Student: What is the starting design, and how does it sit on the cell wall synthesis protein Wag31?

Target: MSSLFSSVSALRTGYDKDEVDEFFDHARQAYEGRTPEPLTSADIQASTFDLVRGGYNTHEVDAALDRLEAAFIARQRAEYVAAHGQEAWMQALAERARTLYGRLGRPDGLRFAPAERGQPAYDKDDVDALCDRLTAYFDRQEPLTAAEIRSATFGRTKGADGYAEGPVDAFFARAIEVLLGVE

Starting binder: MVIKTIDPSMSEEERYKVLAEIYEEIVKYLKEEYEKTGDIKVKEQIMYYGFMKRILKKALMRQ

Co-folded model of the target and the binder:
């Protein structure tokens, strides 16, 4: 059976193949309604795999995870619309997006908790710039895609010079779900 | 006040166009209020109604 992903050379690192294969086999079964536990967009975003020599190409796996999340959100929308109607979906999506607005409205440098001393942190200016793009998406209808948020990178720093990584990651995970819900 | 109403006999497309116009007027009003007050809760409302308009326009494009 051919693999969906190419392997990197033994001199390079990639994702652990068994972990990736197990995750995608589980995800396919969940998508087809063959598992008792649901798989969510949050579960897909939280997925991690060990890095090993000769593993799967990480860019290929990450792209597949992006497509998988989009497929789950699209199915969720279709099911919700069938059960409750298009307007109910639109209102539910707008209420999900409402959870983002308070944080977006905070002043630059104050949107997220600072990291604790000695802990890794994201550069505040880089994070705030992406937050400004997201604000413009909502209040000025400027284009922004979930893929652009997912591919964003932030400068690294430590401690109170930057934002704590966890809260930033959780916030943009919610933003991705919201943007995918519109598509 | 712009007098546009939602009529039960309207098609879905017509209803979404009217709703989008209503949300546009609300956003214009709220932007004026934000310029006067700087109130962050007004800005949150701008984002809410602006996003509703985007969702409606996307739904219209699917039809």
């Amino acid at each position: 059976m051919s693999s969906l992903f190419s392997s990197v050379s033994a001199l390079r690192t990639g994702y652990d193949k068994d972990e990736v294969d197990e995750f995608f086999d589980h995800a396919r079964q969940a998508y087809e309604g063959r598992t008792p536990e649901p798989l969510t967009s949050a579960d897909i975003q939280a997925s991690t795999f060990d890095l090993v020599r000769g593993g799967y190409n990480t860019h290929e796996v990450d792209a597949a995870l992006d497509r998988l999340e989009a497929a789950f959100i699209a199915r969720q929308r279709a099911e919700y619309v069938a059960a409750h109607g298009q307007e109910a979906w639109m209102q539910a999506l707008a209420e999900r997006a409402r959870t983002l607005y308070g944080r977006l409205g905070r002043p630059d440098g104050l949107r997220f908790a600072p990291a604790e001393r000695g802990q890794p942190a994201y550069d505040k200016d880089d994070v705030d710039a992406l937050c400004d793009r997201l604000t413009a998406y909502f209040d000025r209808q400027e284009p922004l895609t979930a893929a652009e948020i997912r591919s964003a990178t932030f400068g690294r720093t430590k401690g109170a010079d930057g934002y704590a990584e966890g809260p930033v990651d959780a916030f943009f995970a919610r933003a991705i779900e919201v943007l995918l819900g519109v598509e | 006040m712009v007098i546009k109403t939602i009529d039960p006999s309207m098609s879905e497309e017509e209803r979404y166009k009217v709703l989008a116009e209503i949300y546009e007027e609300i956003v214009k009003y709220l932007k004026e209020e934000y310029e006067k007050t700087g109130d962050i809760k007004v800005k949150e409302q701008i984002m809410y109604y602006g996003f509703m308009k985007r969702i409606l326009k996307k739904a219209l494009m699917r039809q």

Tutor: It is a 63-residue minibinder that docks mainly through its second helix. Every structure and binding effect here is computed, not measured. The binder's Phe51 nestles among the target's Leu93, Ala94, Ala97, Tyr137, Phe138, Val178 and Val182, with Met47, Tyr48 and Ile55 packing nearby. From the binder's first helix, Arg15 pairs with the target's Glu87, and Tyr16 lies against Gln86, Glu87 and Met90. Throughout, residues we number below 64 are the binder's, and the rest are the target's.

Student: Do G50S and I55Q disrupt association with the target?

Tutor: No, association is predicted to be promoted. Ser50 keeps glycine's backbone hydrogen bond to Gln141 and adds packing on Asp139. Gln55 touches Met90 and Leu93 as isoleucine does, but its amide also bonds to the Met90 backbone. Either substitution could be responsible, and both enter the baseline.

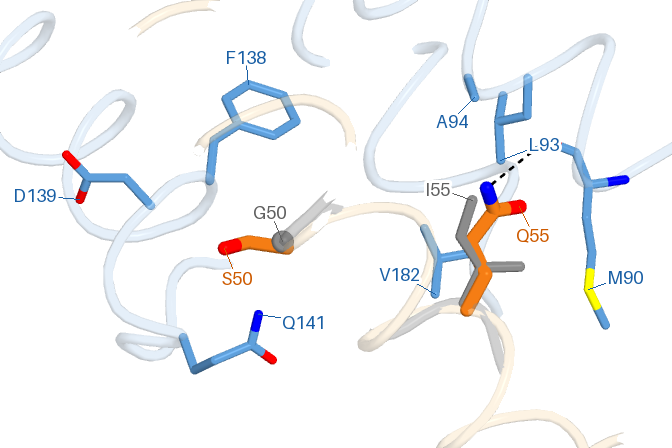
I55Q and G50S near Met90, Leu93, Asp139 and Gln141, with old side chains gray, new ones orange and target residues blue. The close-ups each come from a single predicted structure, whose polar contacts are dashed; the description keeps to bonds found in a majority of the models.

Student: Is the variant with I40Q, R54L and A59E an upgrade over that baseline?

Tutor: Yes, a predicted upgrade. Gln40 retains the contact with Gly105. Leu54 gives up arginine's backbone hydrogen bonds but still packs on Tyr137 and Gln141. Where Ala59 hardly reaches the target, Glu59 forms a salt bridge with Arg77 and a hydrogen bond to Gln86. Ser50 also shifts its bond to the Asp139 backbone. No single substitution can be credited, and all three carry forward.

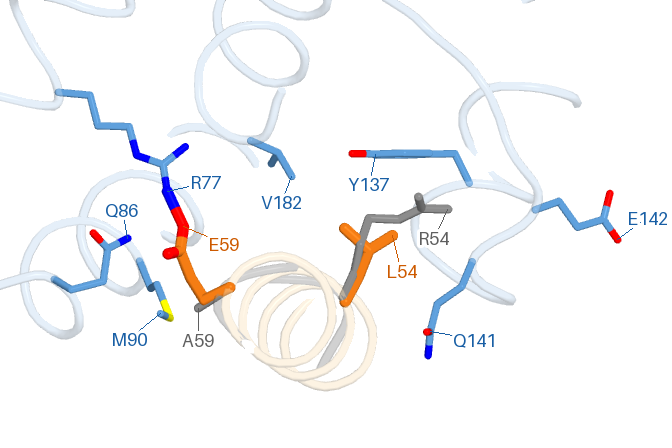
R54L and A59E with Arg77, Gln86, Tyr137 and Gln141.

Student: Is binding preserved, improved or reduced following Y16D and Y48L?

Tutor: Reduced, in the prediction. Asp16 loses the tyrosine's hold on Gln86, Glu87 and Met90, while Leu48 only grazes the target where Tyr48 rests on Ala94 and Arg98. Met52 loses its contacts too. The broad rings probably cover surface that smaller side chains cannot. The baseline stays.

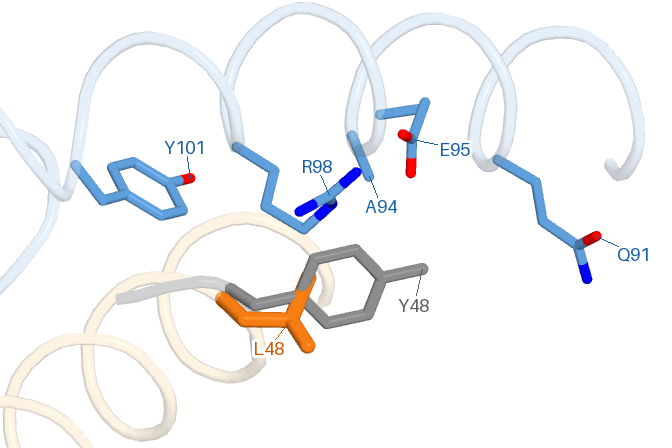
Y48L beside Ala94, Arg98 and Tyr101.

Student: Do E12D, Q40E and E59F disrupt association?

Tutor: Yes, the modelled association is disrupted. Position 12 loses its faint touch on Gln86, and Glu40 leaves Gly105. Phe59 trades glutamate's polar bonds for packing on Gln86 and Met90. The salt bridge from Lys43 to Asp139 also goes, so the cause may be spread out. None is kept.

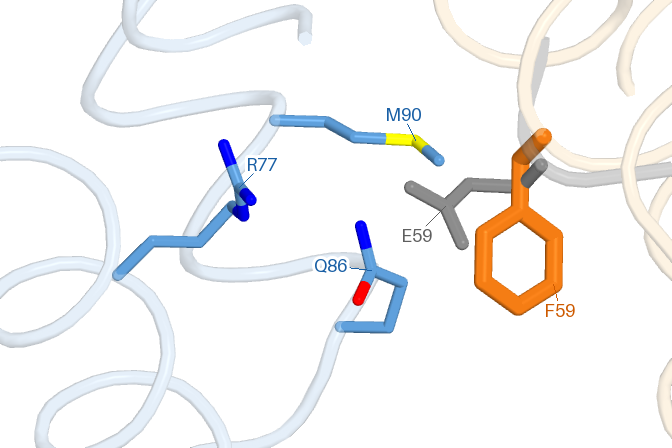
E59F with Arg77, Gln86 and Met90.

Student: Are F51Y and L54Y an upgrade?

Tutor: No, they are predicted to be a large downgrade. Tyr51 keeps most of phenylalanine's neighbors but loses Val182, which Tyr54 now touches. Such similar contacts hardly explain the drop. A hydroxyl may be costly in that largely nonpolar pocket, or the second ring may crowd it. Both are discarded.

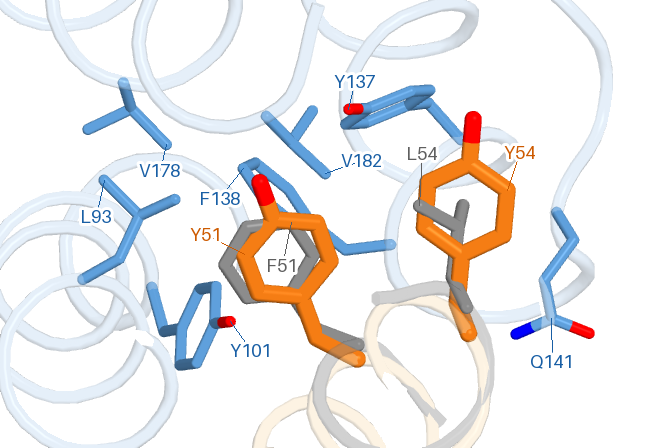
F51Y and L54Y among Leu93, Tyr137, Phe138, Gln141 and Val182.

Student: What happens to binding with E12I, R15Q and F51L?

Tutor: It is sharply reduced in the prediction, and the binder shifts position. Leu51 reaches only Leu93, Ala94 and Phe138. Gln15 loses the salt bridge to Glu87, and Ile12 has no steady partner. An underfilled pocket and a loosened first helix plausibly both contribute, so the baseline holds.

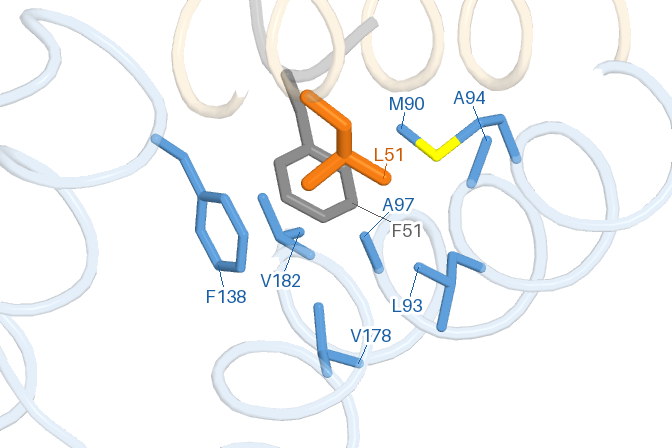
F51L among Leu93, Ala94, Phe138 and Val182.

Student: Do V27L and E59A disrupt association?

Tutor: No, computed association is essentially unaffected. Position 27 stays off the target with either side chain. Ala59 gives up the bonds to Arg77 and Gln86, while Ser50 gains backbone bonds and Met47 reaches Thr135. The Glu59 salt bridge therefore seems dispensable, however attractive it looks. With no clear gain, the baseline is unchanged.

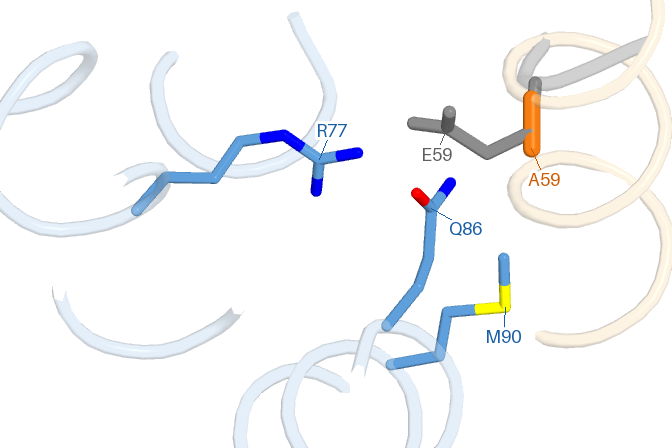
E59A with Arg77, Gln86 and Met90.

Student: Are E12K and S50N an upgrade?

Tutor: No, a sideways move in the prediction, and neither is adopted. Lys12 finds no steady contact, and glutamate there offers little to lose. Asn50 does serine's job at Asp139 and adds a backbone bond to Gln141. Either small polar residue appears to suit that spot.

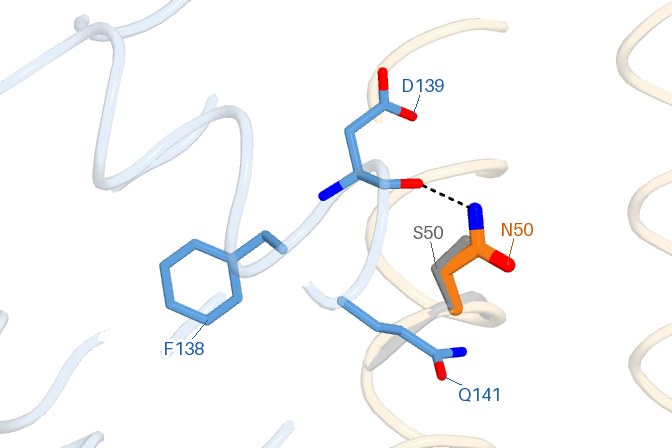
S50N beside Phe138, Asp139 and Gln141.

Student: How does binding fare following K31W and E59D?

Tutor: It is predicted to be greatly reduced, with no reliable placement of the binder. In the baseline, Lys31 just brushes Asp139 and Glu59 reaches Arg77. Tryptophan adds bulk, and aspartate is shorter and less suited to a helix, but there are no trustworthy new contacts to explain the result. Neither carries forward.

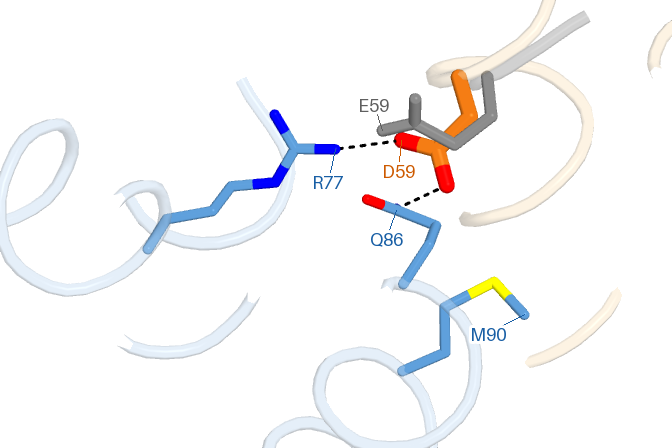
E59D with Arg77, Gln86 and Met90.

Student: Do K43Q, Y48K and E59L disrupt association?

Tutor: Yes, severely, and the modelled binder moves. Gln43 exchanges the Asp139 salt bridge for packing on Tyr101, and Leu59 leaves the target. Lys48 abandons Ala94 and Arg98 to pair with Glu87, which Arg15 loses. The new pairing seems to belong to a poorer arrangement, so we keep the baseline.

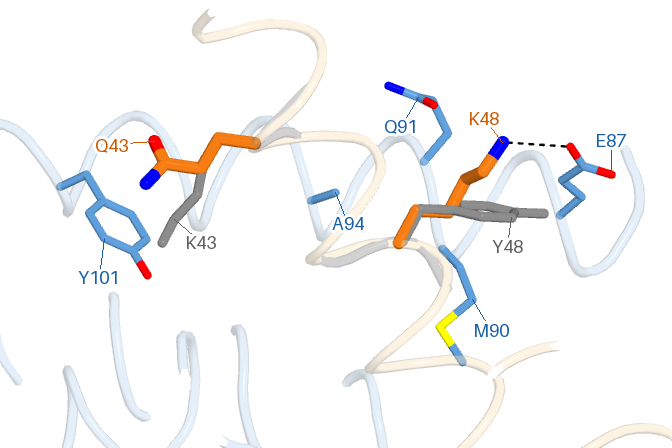
Y48K and K43Q near Glu87, Met90 and Tyr101, with the old binder overlaid on the new pose.

Student: Are M47V and E59F an upgrade?

Tutor: No, the prediction is about level, and the baseline stands. Val47 keeps Tyr101 and Phe138, swapping Asp139 for Ala97. Phe59 again packs on Gln86 and Met90, and Glu44 gains a salt bridge to Arg98. That Phe59 is tolerated here suggests its earlier setback involves E12D or Q40E.

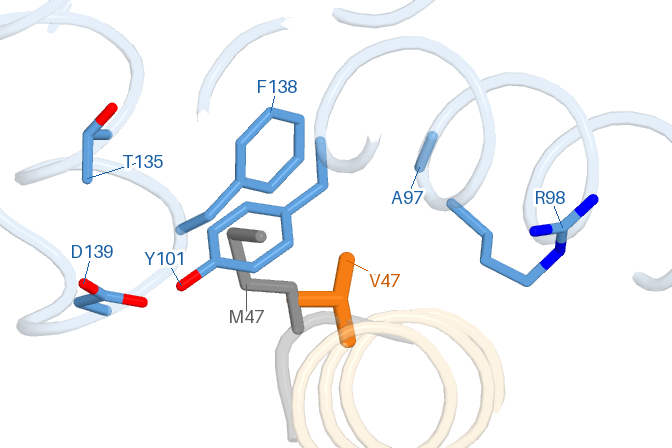
M47V beside Ala97, Tyr101, Phe138 and Asp139.

Student: Is binding preserved, improved or reduced following K43E and R62S?

Tutor: Predicted binding is reduced, with a shifted pose. Glu43 cannot pair with the acidic Asp139 and settles by Arg98, Tyr101 and Gly102. Ser62 loses arginine's bonds to the backbone of Val182 and Glu183. Both original residues sit near target arginines, but relieving that repulsion apparently does not repay the lost bonds. Both substitutions are dropped.

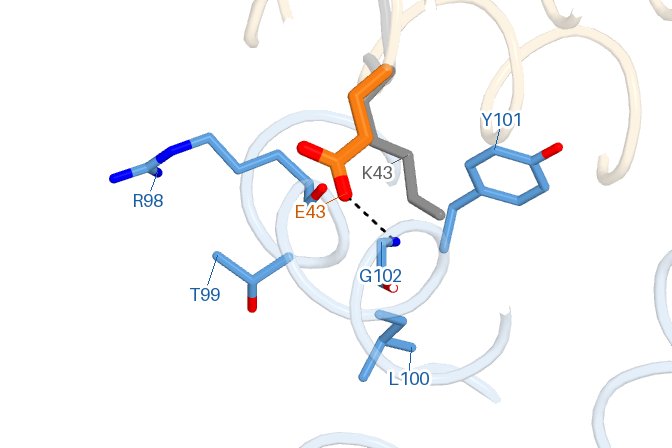
K43E near Arg98, Tyr101 and Gly102, with the old binder superimposed on the new pose.

Student: Do Y16R, Q55E and E59D disrupt association?

Tutor: Yes, strongly, by the prediction. Arg16 loses the tyrosine's packing, and Asp59 touches Gln86 without reaching Arg77. Glu55 still lies on Met90 and Leu93, but it cannot donate glutamine's hydrogen bond and puts a charge against nonpolar side chains. Any of these could matter, and none is retained.

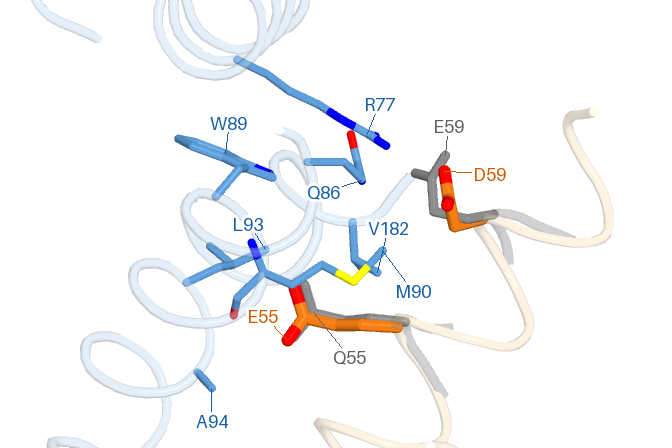
Q55E and E59D with Arg77, Gln86, Met90 and Leu93.

Student: Are E12R, L19R and M47F an upgrade?

Tutor: No, a predicted downgrade, leaving the baseline in place. Arg12 has no steady contact, while Arg19 turns leucine's slight touch on Glu87 into a salt bridge. Phe47 adds Ala97 and Arg98 but leaves Asp139, as do the bonds from Lys43 and Ser50. The ring may be unsettling that edge, though it is not tested alone.

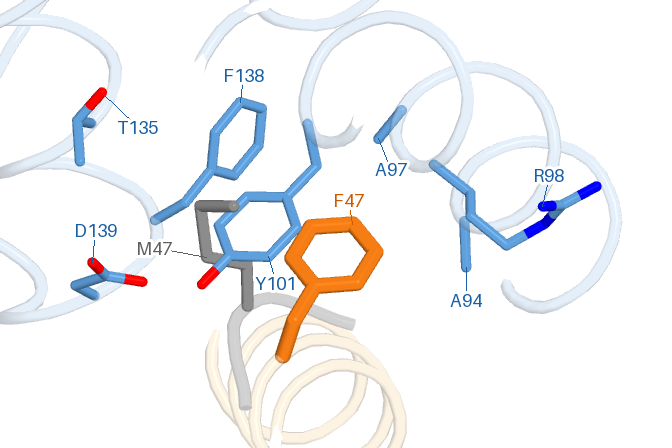
M47F among Ala97, Arg98, Tyr101, Phe138 and Asp139.

Student: What becomes of binding with L19M, F51R and R62E?

Tutor: It is greatly reduced in the prediction, and no dependable pose emerges. Leu19 is marginal in the baseline, but Arg51 replaces the pocket's ring with a charge, and glutamate lacks the donors Arg62 uses on the target backbone. Those are chemical inferences, since the new contacts are unknown. The baseline remains.

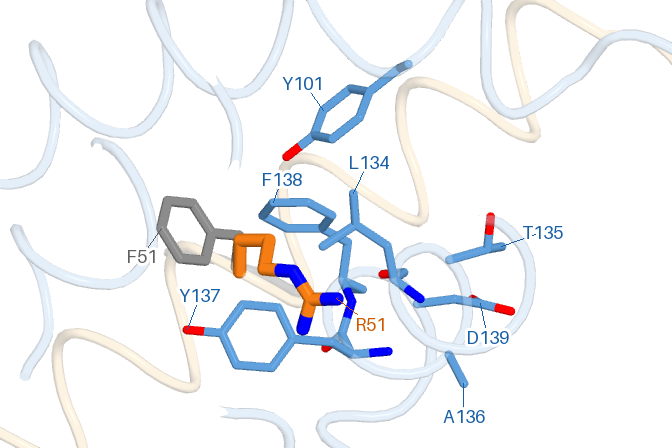
F51R near Tyr101, Tyr137 and Phe138, with the variant laid onto the baseline's pose.

Student: Do Q40H and F51V disrupt association?

Tutor: Yes, predicted association is disrupted, so neither is kept. His40 moves from Gly105 to Tyr101. Val51 touches only Ala94, Ala97 and Phe138, probably leaving the pocket partly empty. The loss is milder than with Leu51, but the accompanying substitutions differ, so we cannot rank those two side chains.

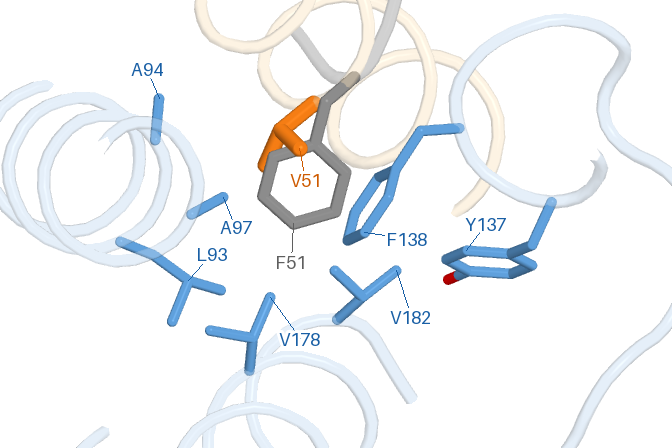
F51V among Leu93, Ala94, Ala97, Phe138 and Val182.

Student: Which design comes out best overall?

Tutor: The one carrying I40Q, G50S, R54L, I55Q and A59E. It is predicted to bind better than the start, with a confidently modelled interface.

Final binder: MVIKTIDPSMSEEERYKVLAEIYEEIVKYLKEEYEKTGDQKVKEQIMYYSFMKLQLKKELMRQ

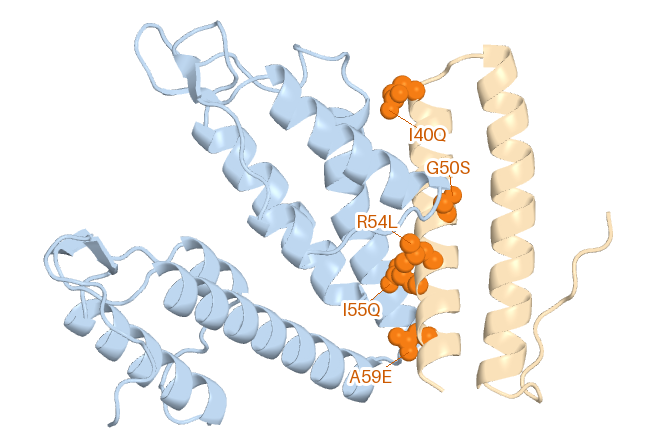
The final complex, with the target pale blue, the binder pale orange and side chains that differ from the start as orange spheres.

Student: So what does this target want from a binder?

Tutor: The predictions favor phenylalanine at binder position 51, filling the pocket around the target's Leu93, Phe138 and Val182, flanked by tyrosines at 16 and 48. They favor Arg15 and Lys43 facing the target's Glu87 and Asp139, and Arg62 bonding to its terminal backbone. A small polar residue suits 50, methionine or valine suits 47, leucine works at 54, and a neutral hydrogen bond donor suits 55. Position 59 accepts glutamate, alanine or phenylalanine, although both aspartate variants fare badly.

Because substitutions come in groups, these preferences are inferences. They argue against shrinking the central ring or making it polar, replacing the flanking tyrosines, putting a charge at 55, and giving up established packing for a new salt bridge.